The target is the Big-1 domain of the inverse autotransporter adhesin YeeJ from Escherichia coli O157:H7.

Target sequence: VASFIADPSTIAATNSDLSTLKATVEDGSGNLIEGLTVYFALKSGSATLTSLTAVTDQNGIATTSVRGAITGSVTVSAVTTAGGMQTVDITLV

Starting nanobody, numbered sequentially along the chain: QLQLVESGGGLVQAGGSMRLSCAASRNIIRFRVGWHRQAPGKQRELVAKILQDRPHYADSVKGRFTISRDNTKNTVYLQMNSLKVEDTAVYYCAAWDLFTSDDYWGQGTQVTVSS

Backbone model:
């Protein structure tokens, strides 16, 4: 995983407000990888992922979202079978 | 909407150095950003791009040019060292939104390398 980004990175702790999470996957030469499964996991904090997996599109991007009801920091990881875990932090307020 | 404004171009002698800057009108964290150039009579070509902290370079500039970004200043930089006459071109800042797939381009800044 070359990049893992949340936007918005701060959401309301209403269990309805969503942050969109996008993982971008490249090979070692910087070529985008389409059709690869990305696995998302909650590493810390209390939150719900809309999906635990997504397949990279033609731009090498796999997408999920997260919500939560408890204020604090949430960390989500993204990893593929090729490795290269990345994390991102979301703030619930 | 994202606006990009390049600065730092001008005339430089061969072997010299120059730094280009690209000021963005908003936070650029969710963007792939980069520099392209177009010499007279040639197609526009990628010079360098950066995704988060992961840069990539055209072969013609590897080892001489360095791309960087400062997200706190919403700014992208291109440090150009050991400049050659063939580096003469209009240099464009570009950004690609990872969330919408929209492209954004600056107006360009001229770099002229004289021997």

All structures and binding outcomes here come from computation, and none has been measured.

## Step 1: Position 99

What does Phe99→Tyr in the binder's CDR3 do?

Predicted binding is weaker, so the starting design remains the template for the next substitution. Phe99 rests against target Ile5, Asp7, Thr20 and Lys22, whereas the tyrosine variant cannot be placed reliably. The added hydroxyl may be hard to accommodate in this patch.

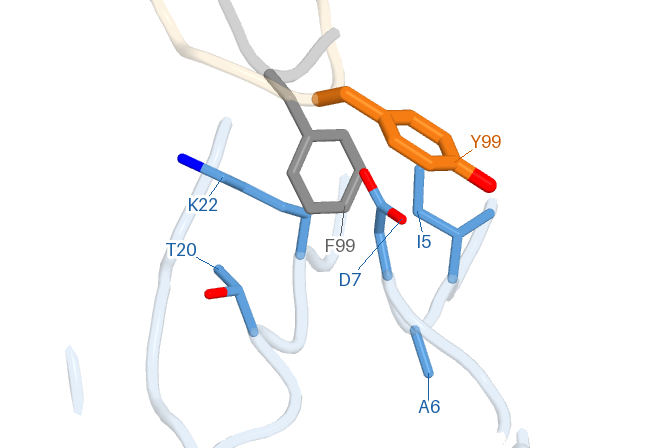
Phe99→Tyr is shown with the old side chain in gray, the new one in orange, and target Ile5, Ala6, Asp7, Thr20 and Lys22 in blue. In every panel, a dashed line is a polar contact in that particular model; some don't hold up in repeat predictions, and the text doesn't count them.

## Step 2: Positions 55 and 96

How does the binder fare with Pro55→Ala in CDR2 and Trp96→Phe in CDR3?

The modelled interface improves, and both substitutions enter the template. Neither residue at position 55 touches the target steadily. The smaller ring at 96 keeps target Asn59 but leaves target Ile61, which binder Leu98 now covers. Binder Arg30 stops packing against target Asp7, and binder Gln52 loses a hydrogen bond to target Ser3. CDR3 may fit better, but neither substitution can be credited alone.

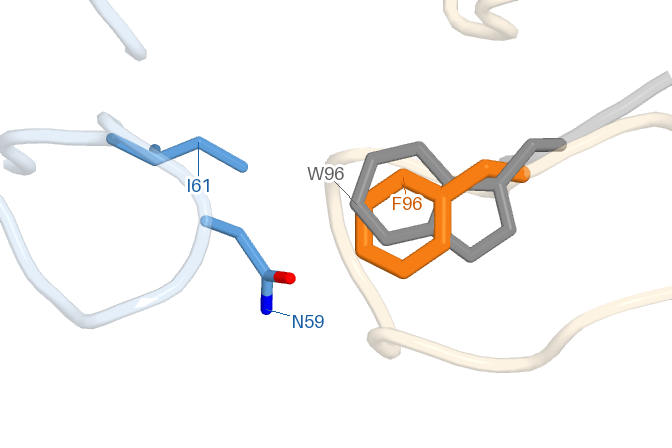
Trp96→Phe is shown beside target Asn59 and Ile61.

## Step 3: Positions 56 and 99

What follows from His56→Thr in CDR2 together with Phe99→Leu?

The pair is predicted to destabilize the complex greatly and is discarded. In the template, His56 lies against target Gly30 and hydrogen-bonds to its backbone, while Phe99 covers the patch around target Ile5. No dependable binding mode remains, perhaps because neither smaller side chain can replace a flat ring.

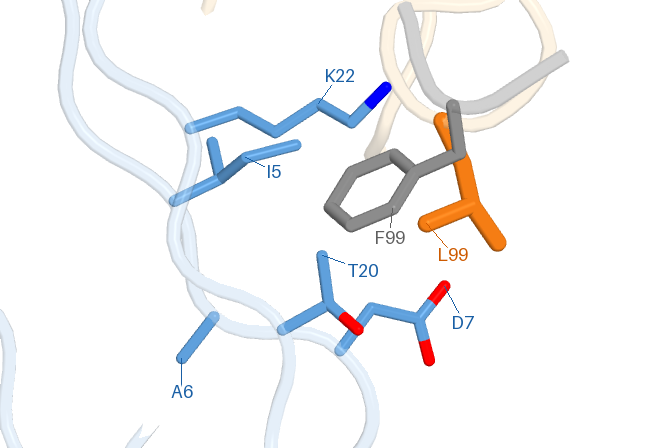
Phe99→Leu appears among target Ile5, Asp7, Thr20 and Lys22.

## Step 4: Positions 98 and 101

How does CDR3 respond to Leu98→Asp with Ser101→Asn?

Predicted binding is far weaker, and the template stands. Leu98 had made hydrophobic contact with target Ile61, while Ser101 only grazed target Asn59. Putting a carboxylate beside isoleucine is a plausible cost, although the new geometry is uncertain and the two effects cannot be separated.

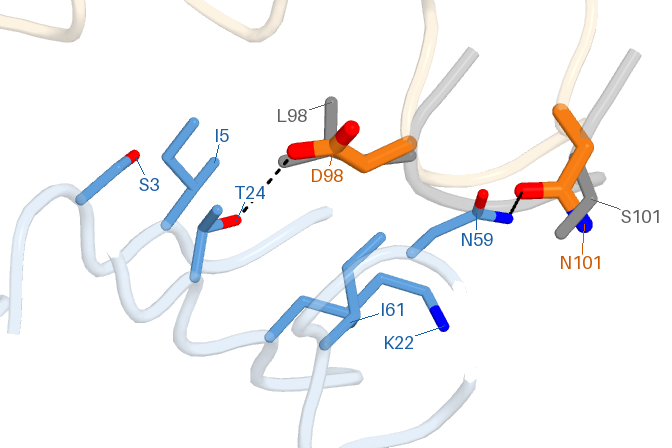
Leu98→Asp and Ser101→Asn are drawn with target residues including Thr24, Asn59 and Ile61.

## Step 5: Positions 32 and 56

What happens when Arg32→Phe in CDR1 accompanies His56→Asn?

This variant is predicted to bind much more weakly and is dropped. Binder Arg32 had only brushed target Leu32 and Asn59, while His56 held the backbone of target Gly30. With no trustworthy placement for the variant, the contacts cannot say which substitution is responsible.

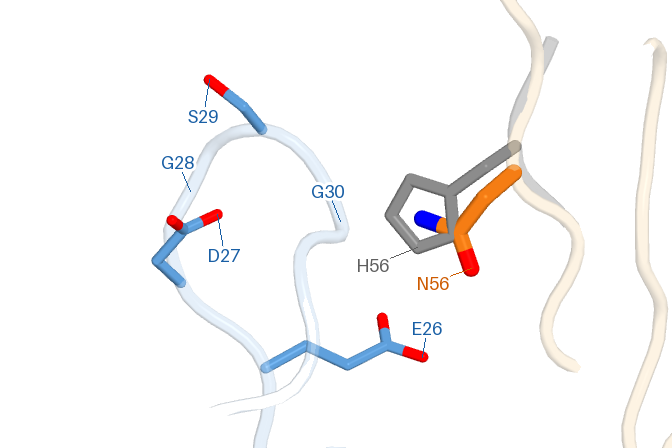
His56→Asn is shown beside the target stretch from Glu26 to Gly30.

## Step 6: Positions 52 and 56

What if His56→Asn is paired with Gln52→Glu, also in CDR2?

Predicted binding is about the same, so the template is kept. Glu52 preserves glutamine's packing against target Ser3 and Ile5 and its hydrogen bond to the target Phe4 backbone, and adds one to Ser3. Asn56 loses the bond to target Gly30. Elsewhere, binder Arg30 packs against target Asp7, and binder Arg54 gains a salt bridge to target Glu26 and a hydrogen bond to the target Asp27 backbone. Gains and losses may cancel.

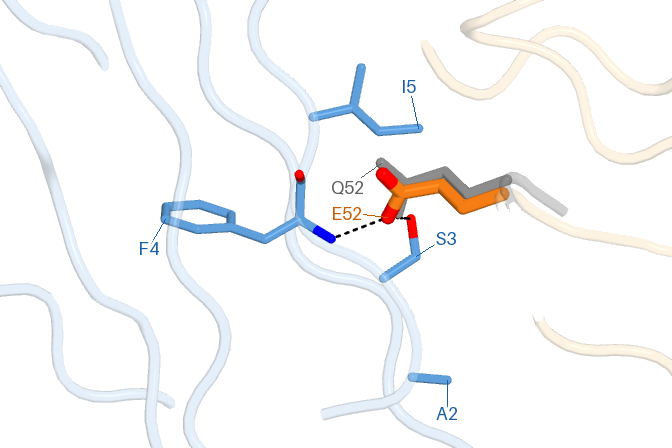
Gln52→Glu is shown along target Ala2, Ser3, Phe4 and Ile5.

## Step 7: Position 33

What is the effect of Val33→Met in CDR1?

It is predicted to be slightly helpful, and Met33 joins the template. Neither valine nor the longer methionine makes lasting contact with the target, so the contacts do not explain this small gain.

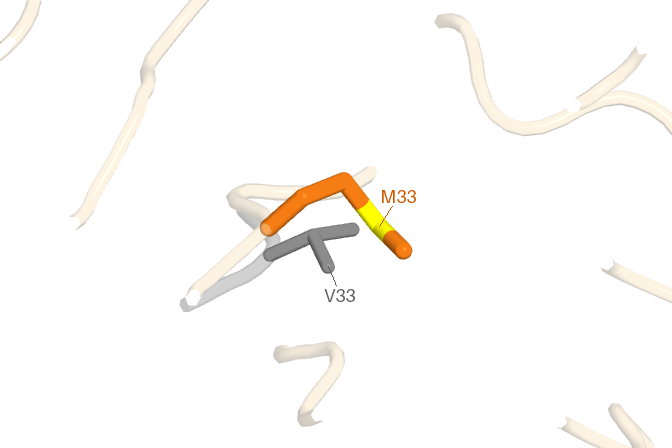
Val33→Met is shown with no target residue near enough to draw.

## Step 8: Positions 29 and 51

How do Ile29→Leu in CDR1 and Leu51→Asn in CDR2 affect the complex?

The modelled interface deteriorates, and neither is retained. Binder position 29 skims target Ile5 either way. Leu51 had packed against target Ser3 and Thr24, but Asn51 keeps only Ser3. Nearby contacts rearrange, including a new salt bridge from binder Lys49 to target Glu26. The lost nonpolar packing may matter more, though this pair does not isolate it.

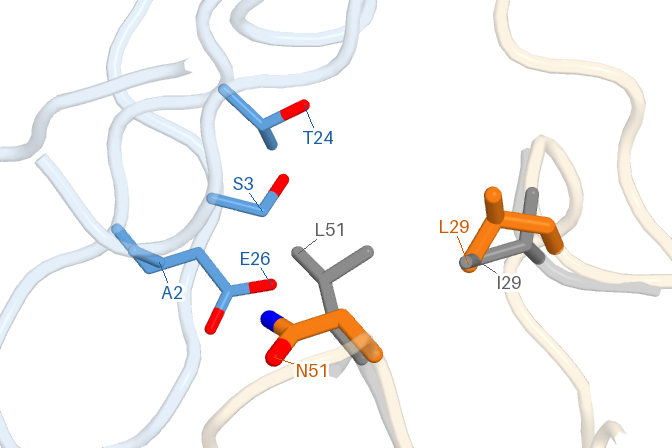
Leu51→Asn and Ile29→Leu appear with target Ala2, Ser3, Thr24 and Glu26.

## Step 9: Position 51

What does Leu51→Ser do on its own?

Predicted binding is weaker, so leucine stays. Serine trades the packing against target Ser3 and Thr24 for contact with target Ala2 and a hydrogen bond to target Glu26. Binder Lys49 again pairs with Glu26, while binder Leu98 leaves target Ile61. The new polar contacts apparently cannot make up for leucine's fit against the target's strands.

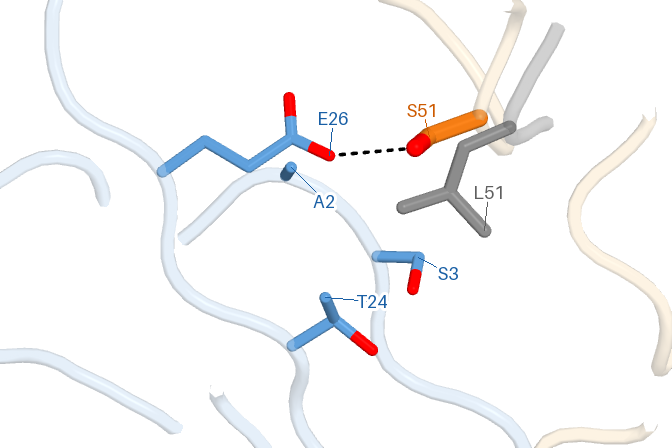
Leu51→Ser is drawn with target Ala2, Ser3, Thr24 and Glu26.

## Step 10: Positions 30 and 56

What comes of combining Arg30→Tyr in CDR1 with His56→Ser?

The combination is predicted to be very harmful and is set aside. In the current template, Arg30 forms a salt bridge with target Asp7, and His56 lies against target Ser29 and Gly30, bonding to the Ser29 backbone. Tyrosine lacks the charge and serine the reach, and either could explain why no reliable complex emerges.

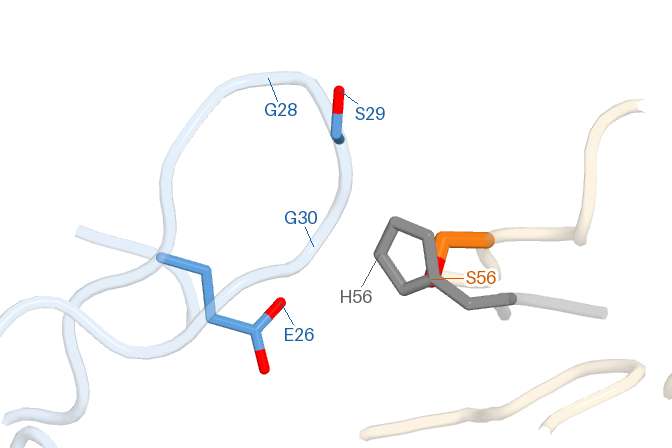
His56→Ser is shown near target Glu26, Gly28, Ser29 and Gly30.

## Step 11: Positions 30 and 52

How does the design fare with Arg30→Trp and Gln52→His?

It is predicted to bind far more weakly, leaving the template unchanged. Tryptophan cannot reproduce the salt bridge to target Asp7, and histidine may fit poorly where the flexible glutamine met target Ser3, Ile5 and the Phe4 backbone. Both explanations are tentative because the variant's position on the target is unresolved.

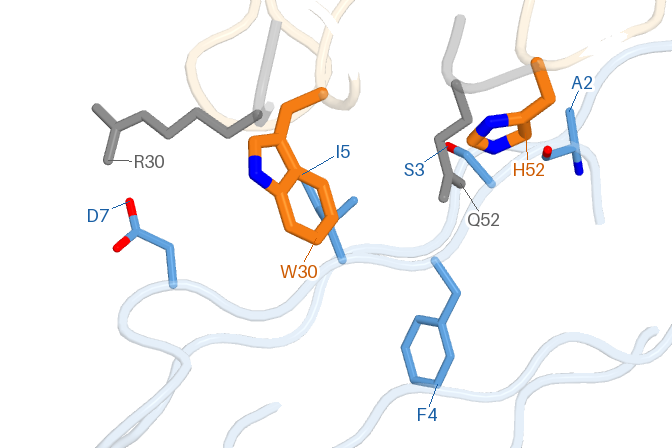
Gln52→His and Arg30→Trp appear with target Ala2 through Ile5 and Asp7.

## Step 12: Positions 30 and 51

What do two tyrosines, Arg30→Tyr and Leu51→Tyr, bring?

They are predicted to destabilize the complex severely and are not kept. The charge that paired with target Asp7 disappears, and a bulky ring replaces the leucine against target Ser3 and Thr24. Lost attraction, crowding or both could account for the lack of a convincing bound arrangement.

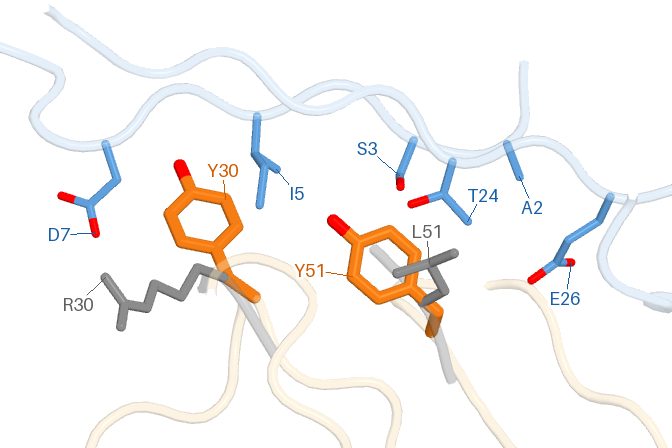
Leu51→Tyr and Arg30→Tyr are drawn with target residues including Ser3, Asp7 and Thr24.

## Step 13: Positions 49 and 54

What is the result of Lys49→His and Arg54→Ile in CDR2?

Predicted binding is much weaker, so both original residues remain. Lys49 had touched target Gly30 and hydrogen-bonded to its backbone, while Arg54 rested against target Ala2. The variant has no well-defined placement. Removing two long, positive side chains near the acidic target Glu26 may be costly, though their separate shares are unknown.

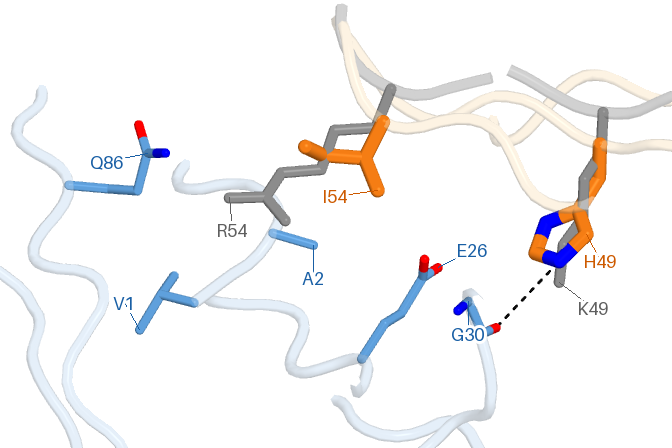
Arg54→Ile and Lys49→His are shown with target residues including Ala2, Glu26 and Gly30.

## Step 14: Position 51

How does Leu51→His compare with the template?

It is predicted to be strongly harmful and is rejected. Leucine's contact with target Ser3 and Thr24 gives way to an uncertain binding mode. Together with the asparagine, serine and tyrosine variants, this suggests that the site suits a medium-sized aliphatic side chain better than a polar group or a ring.

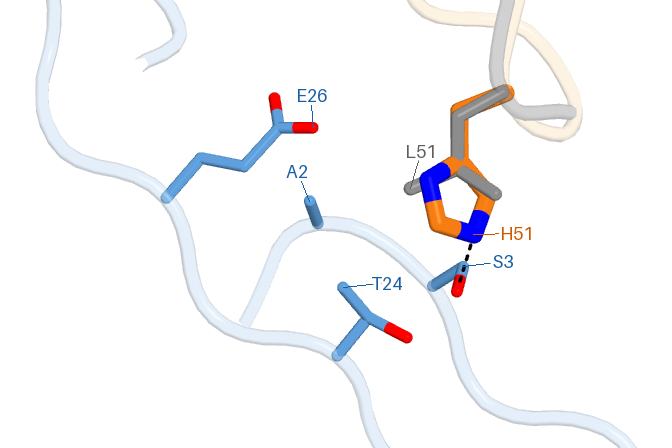
Leu51→His appears beside target Ala2, Ser3, Thr24 and Glu26.

## Step 15: Position 32

What happens with Arg32→Tyr in CDR1?

Predicted binding is far stronger, and this design becomes the template. Arginine had only grazed target Glu26 and Leu32, whereas tyrosine hydrogen-bonds to Glu26. That same glutamate gains a salt bridge from binder Arg54 and a hydrogen bond from binder His56, and binder Leu51 now reaches target Ala2. The hydroxyl seems to help organize a network around the carboxylate. Phenylalanine in step 5 lacked this group, although that variant also changed position 56.

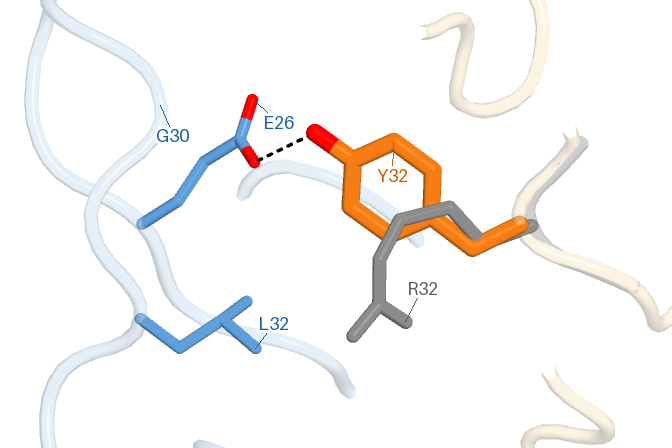
Arg32→Tyr is shown with target Glu26, Gly30 and Leu32.

## Step 16: Position 56

What does His56→Thr do alone in this template?

The modelled interface deteriorates sharply, so histidine is retained. His56 had packed against target Glu26, Ser29 and Gly30, hydrogen-bonding to both Glu26 and the Gly30 backbone. Threonine makes only glancing contact with Ser29 and Gly30. It is probably too short to link the acid and the loop, and new contacts by binder Tyr32, Gln52 and Arg54 do not compensate.

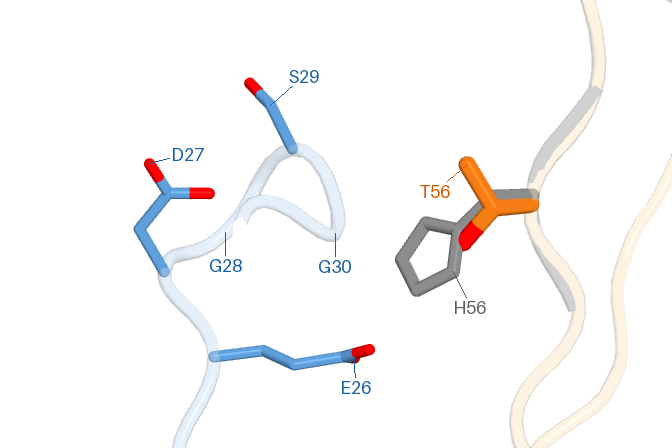
His56→Thr is drawn beside target Glu26 through Gly30.

## Step 17: Position 54

How does the complex respond to Arg54→Asn?

The variant is predicted to bind more weakly and is not carried forward. Asparagine hydrogen-bonds to the backbone of target Ala2, but gives up arginine's packing there and its salt bridge to target Glu26. Binder Leu51 also loses Ala2. Length and positive charge both appear useful here.

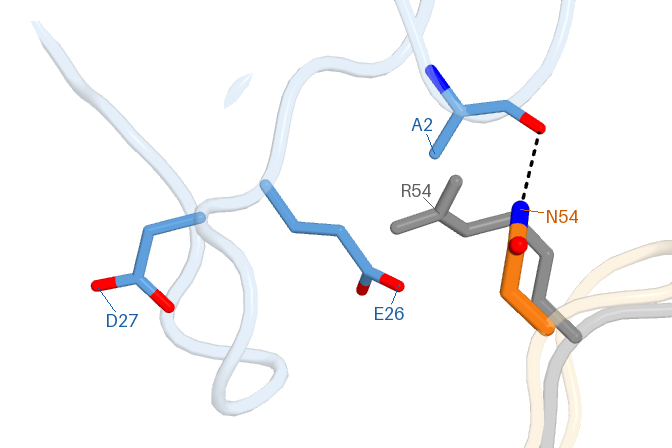
Arg54→Asn appears with target Ala2, Glu26 and Asp27.

## Step 18: Position 99

What is the effect of Phe99→Leu by itself?

It is predicted to destabilize the complex greatly, and Phe99 stays. Leucine keeps target Asp7 and Lys22, and its backbone hydrogen-bonds to Lys22, but it loses target Ile5 and Thr20. The salt bridge from binder Arg30 to target Asp7 also goes, as does binder Leu51's contact with target Thr24. Hydrophobicity alone seems insufficient without the ring's breadth.

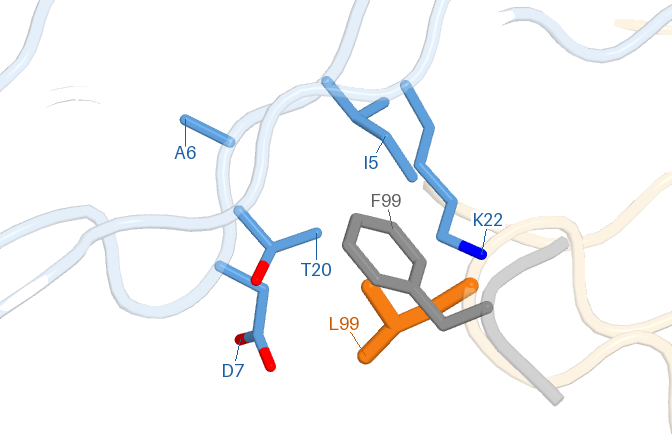
Phe99→Leu is shown against target Ile5, Asp7, Thr20 and Lys22.

## Step 19: Position 99

What does Phe99→Gln do at the same site?

Predicted binding is far weaker, and the template holds. A flexible, polar amide replaces the ring that spanned target Ile5, Asp7, Thr20 and Lys22, and the binder can no longer be positioned with confidence. Alongside tyrosine and leucine, this points to a preference for a flat, wholly nonpolar side chain.

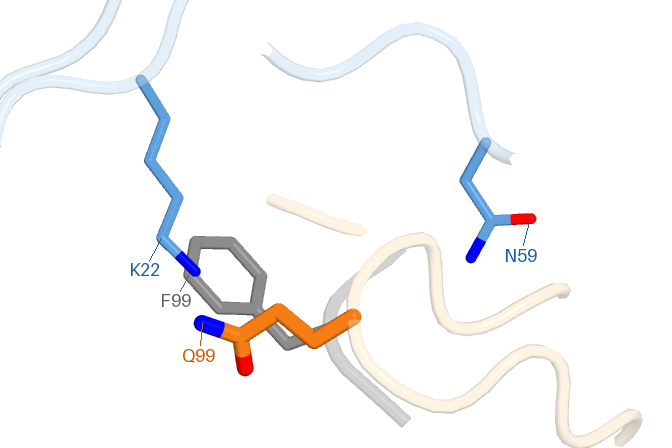
Phe99→Gln is shown near target Lys22 and Asn59, with the old binder laid onto the new pose.

## What the predictions favor

The best design is the template from step 15, carrying Arg32→Tyr, Val33→Met, Pro55→Ala and Trp96→Phe. It is predicted to bind much more tightly than the starting nanobody, with moderate confidence in the modelled interface.

Final sequence: QLQLVESGGGLVQAGGSMRLSCAASRNIIRFYMGWHRQAPGKQRELVAKILQDRAHYADSVKGRFTISRDNTKNTVYLQMNSLKVEDTAVYYCAAFDLFTSDDYWGQGTQVTVSS

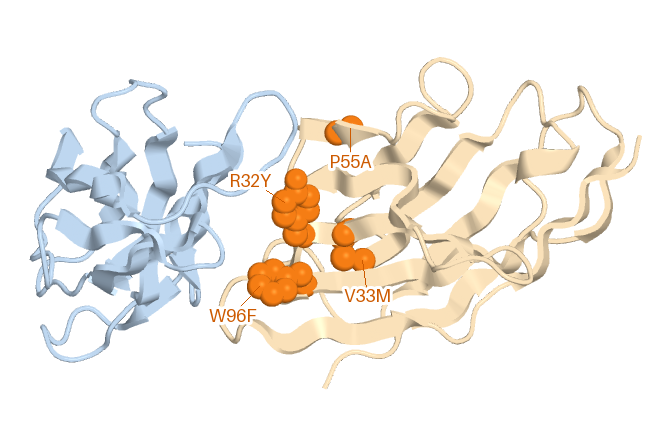
The whole final complex is shown with the target in pale blue, the binder in pale orange and the side chains that differ from the start as orange spheres.

The predictions favor a binder that surrounds target Glu26 with well-placed partners: a tyrosine hydroxyl at 32, a long positive side chain at 54, and a histidine at 56 that also reaches the target's Ser29–Gly30 loop. They also favor two nonpolar contacts of particular shape, leucine at 51 against target Ala2, Ser3 and Thr24, and phenylalanine at 99 across target Ile5, Asp7, Thr20 and Lys22.

Paired substitutions give less direct support for keeping binder Arg30 beside target Asp7, Lys49 beside target Gly30, Phe96 against target Asn59 and Leu98 against target Ile61. Binder position 52 appears to accept glutamine or glutamate, and asparagine at 56 is predicted to be harmless when accompanied by that glutamate.

The predictions argue against polar or aromatic replacements at 51, threonine at 56, loss of the long cation at 54, and adding a hydroxyl to the ring at 99 or removing that ring. An extra hydrogen bond is no assurance of stronger predicted binding when it comes at the expense of existing packing or a salt bridge.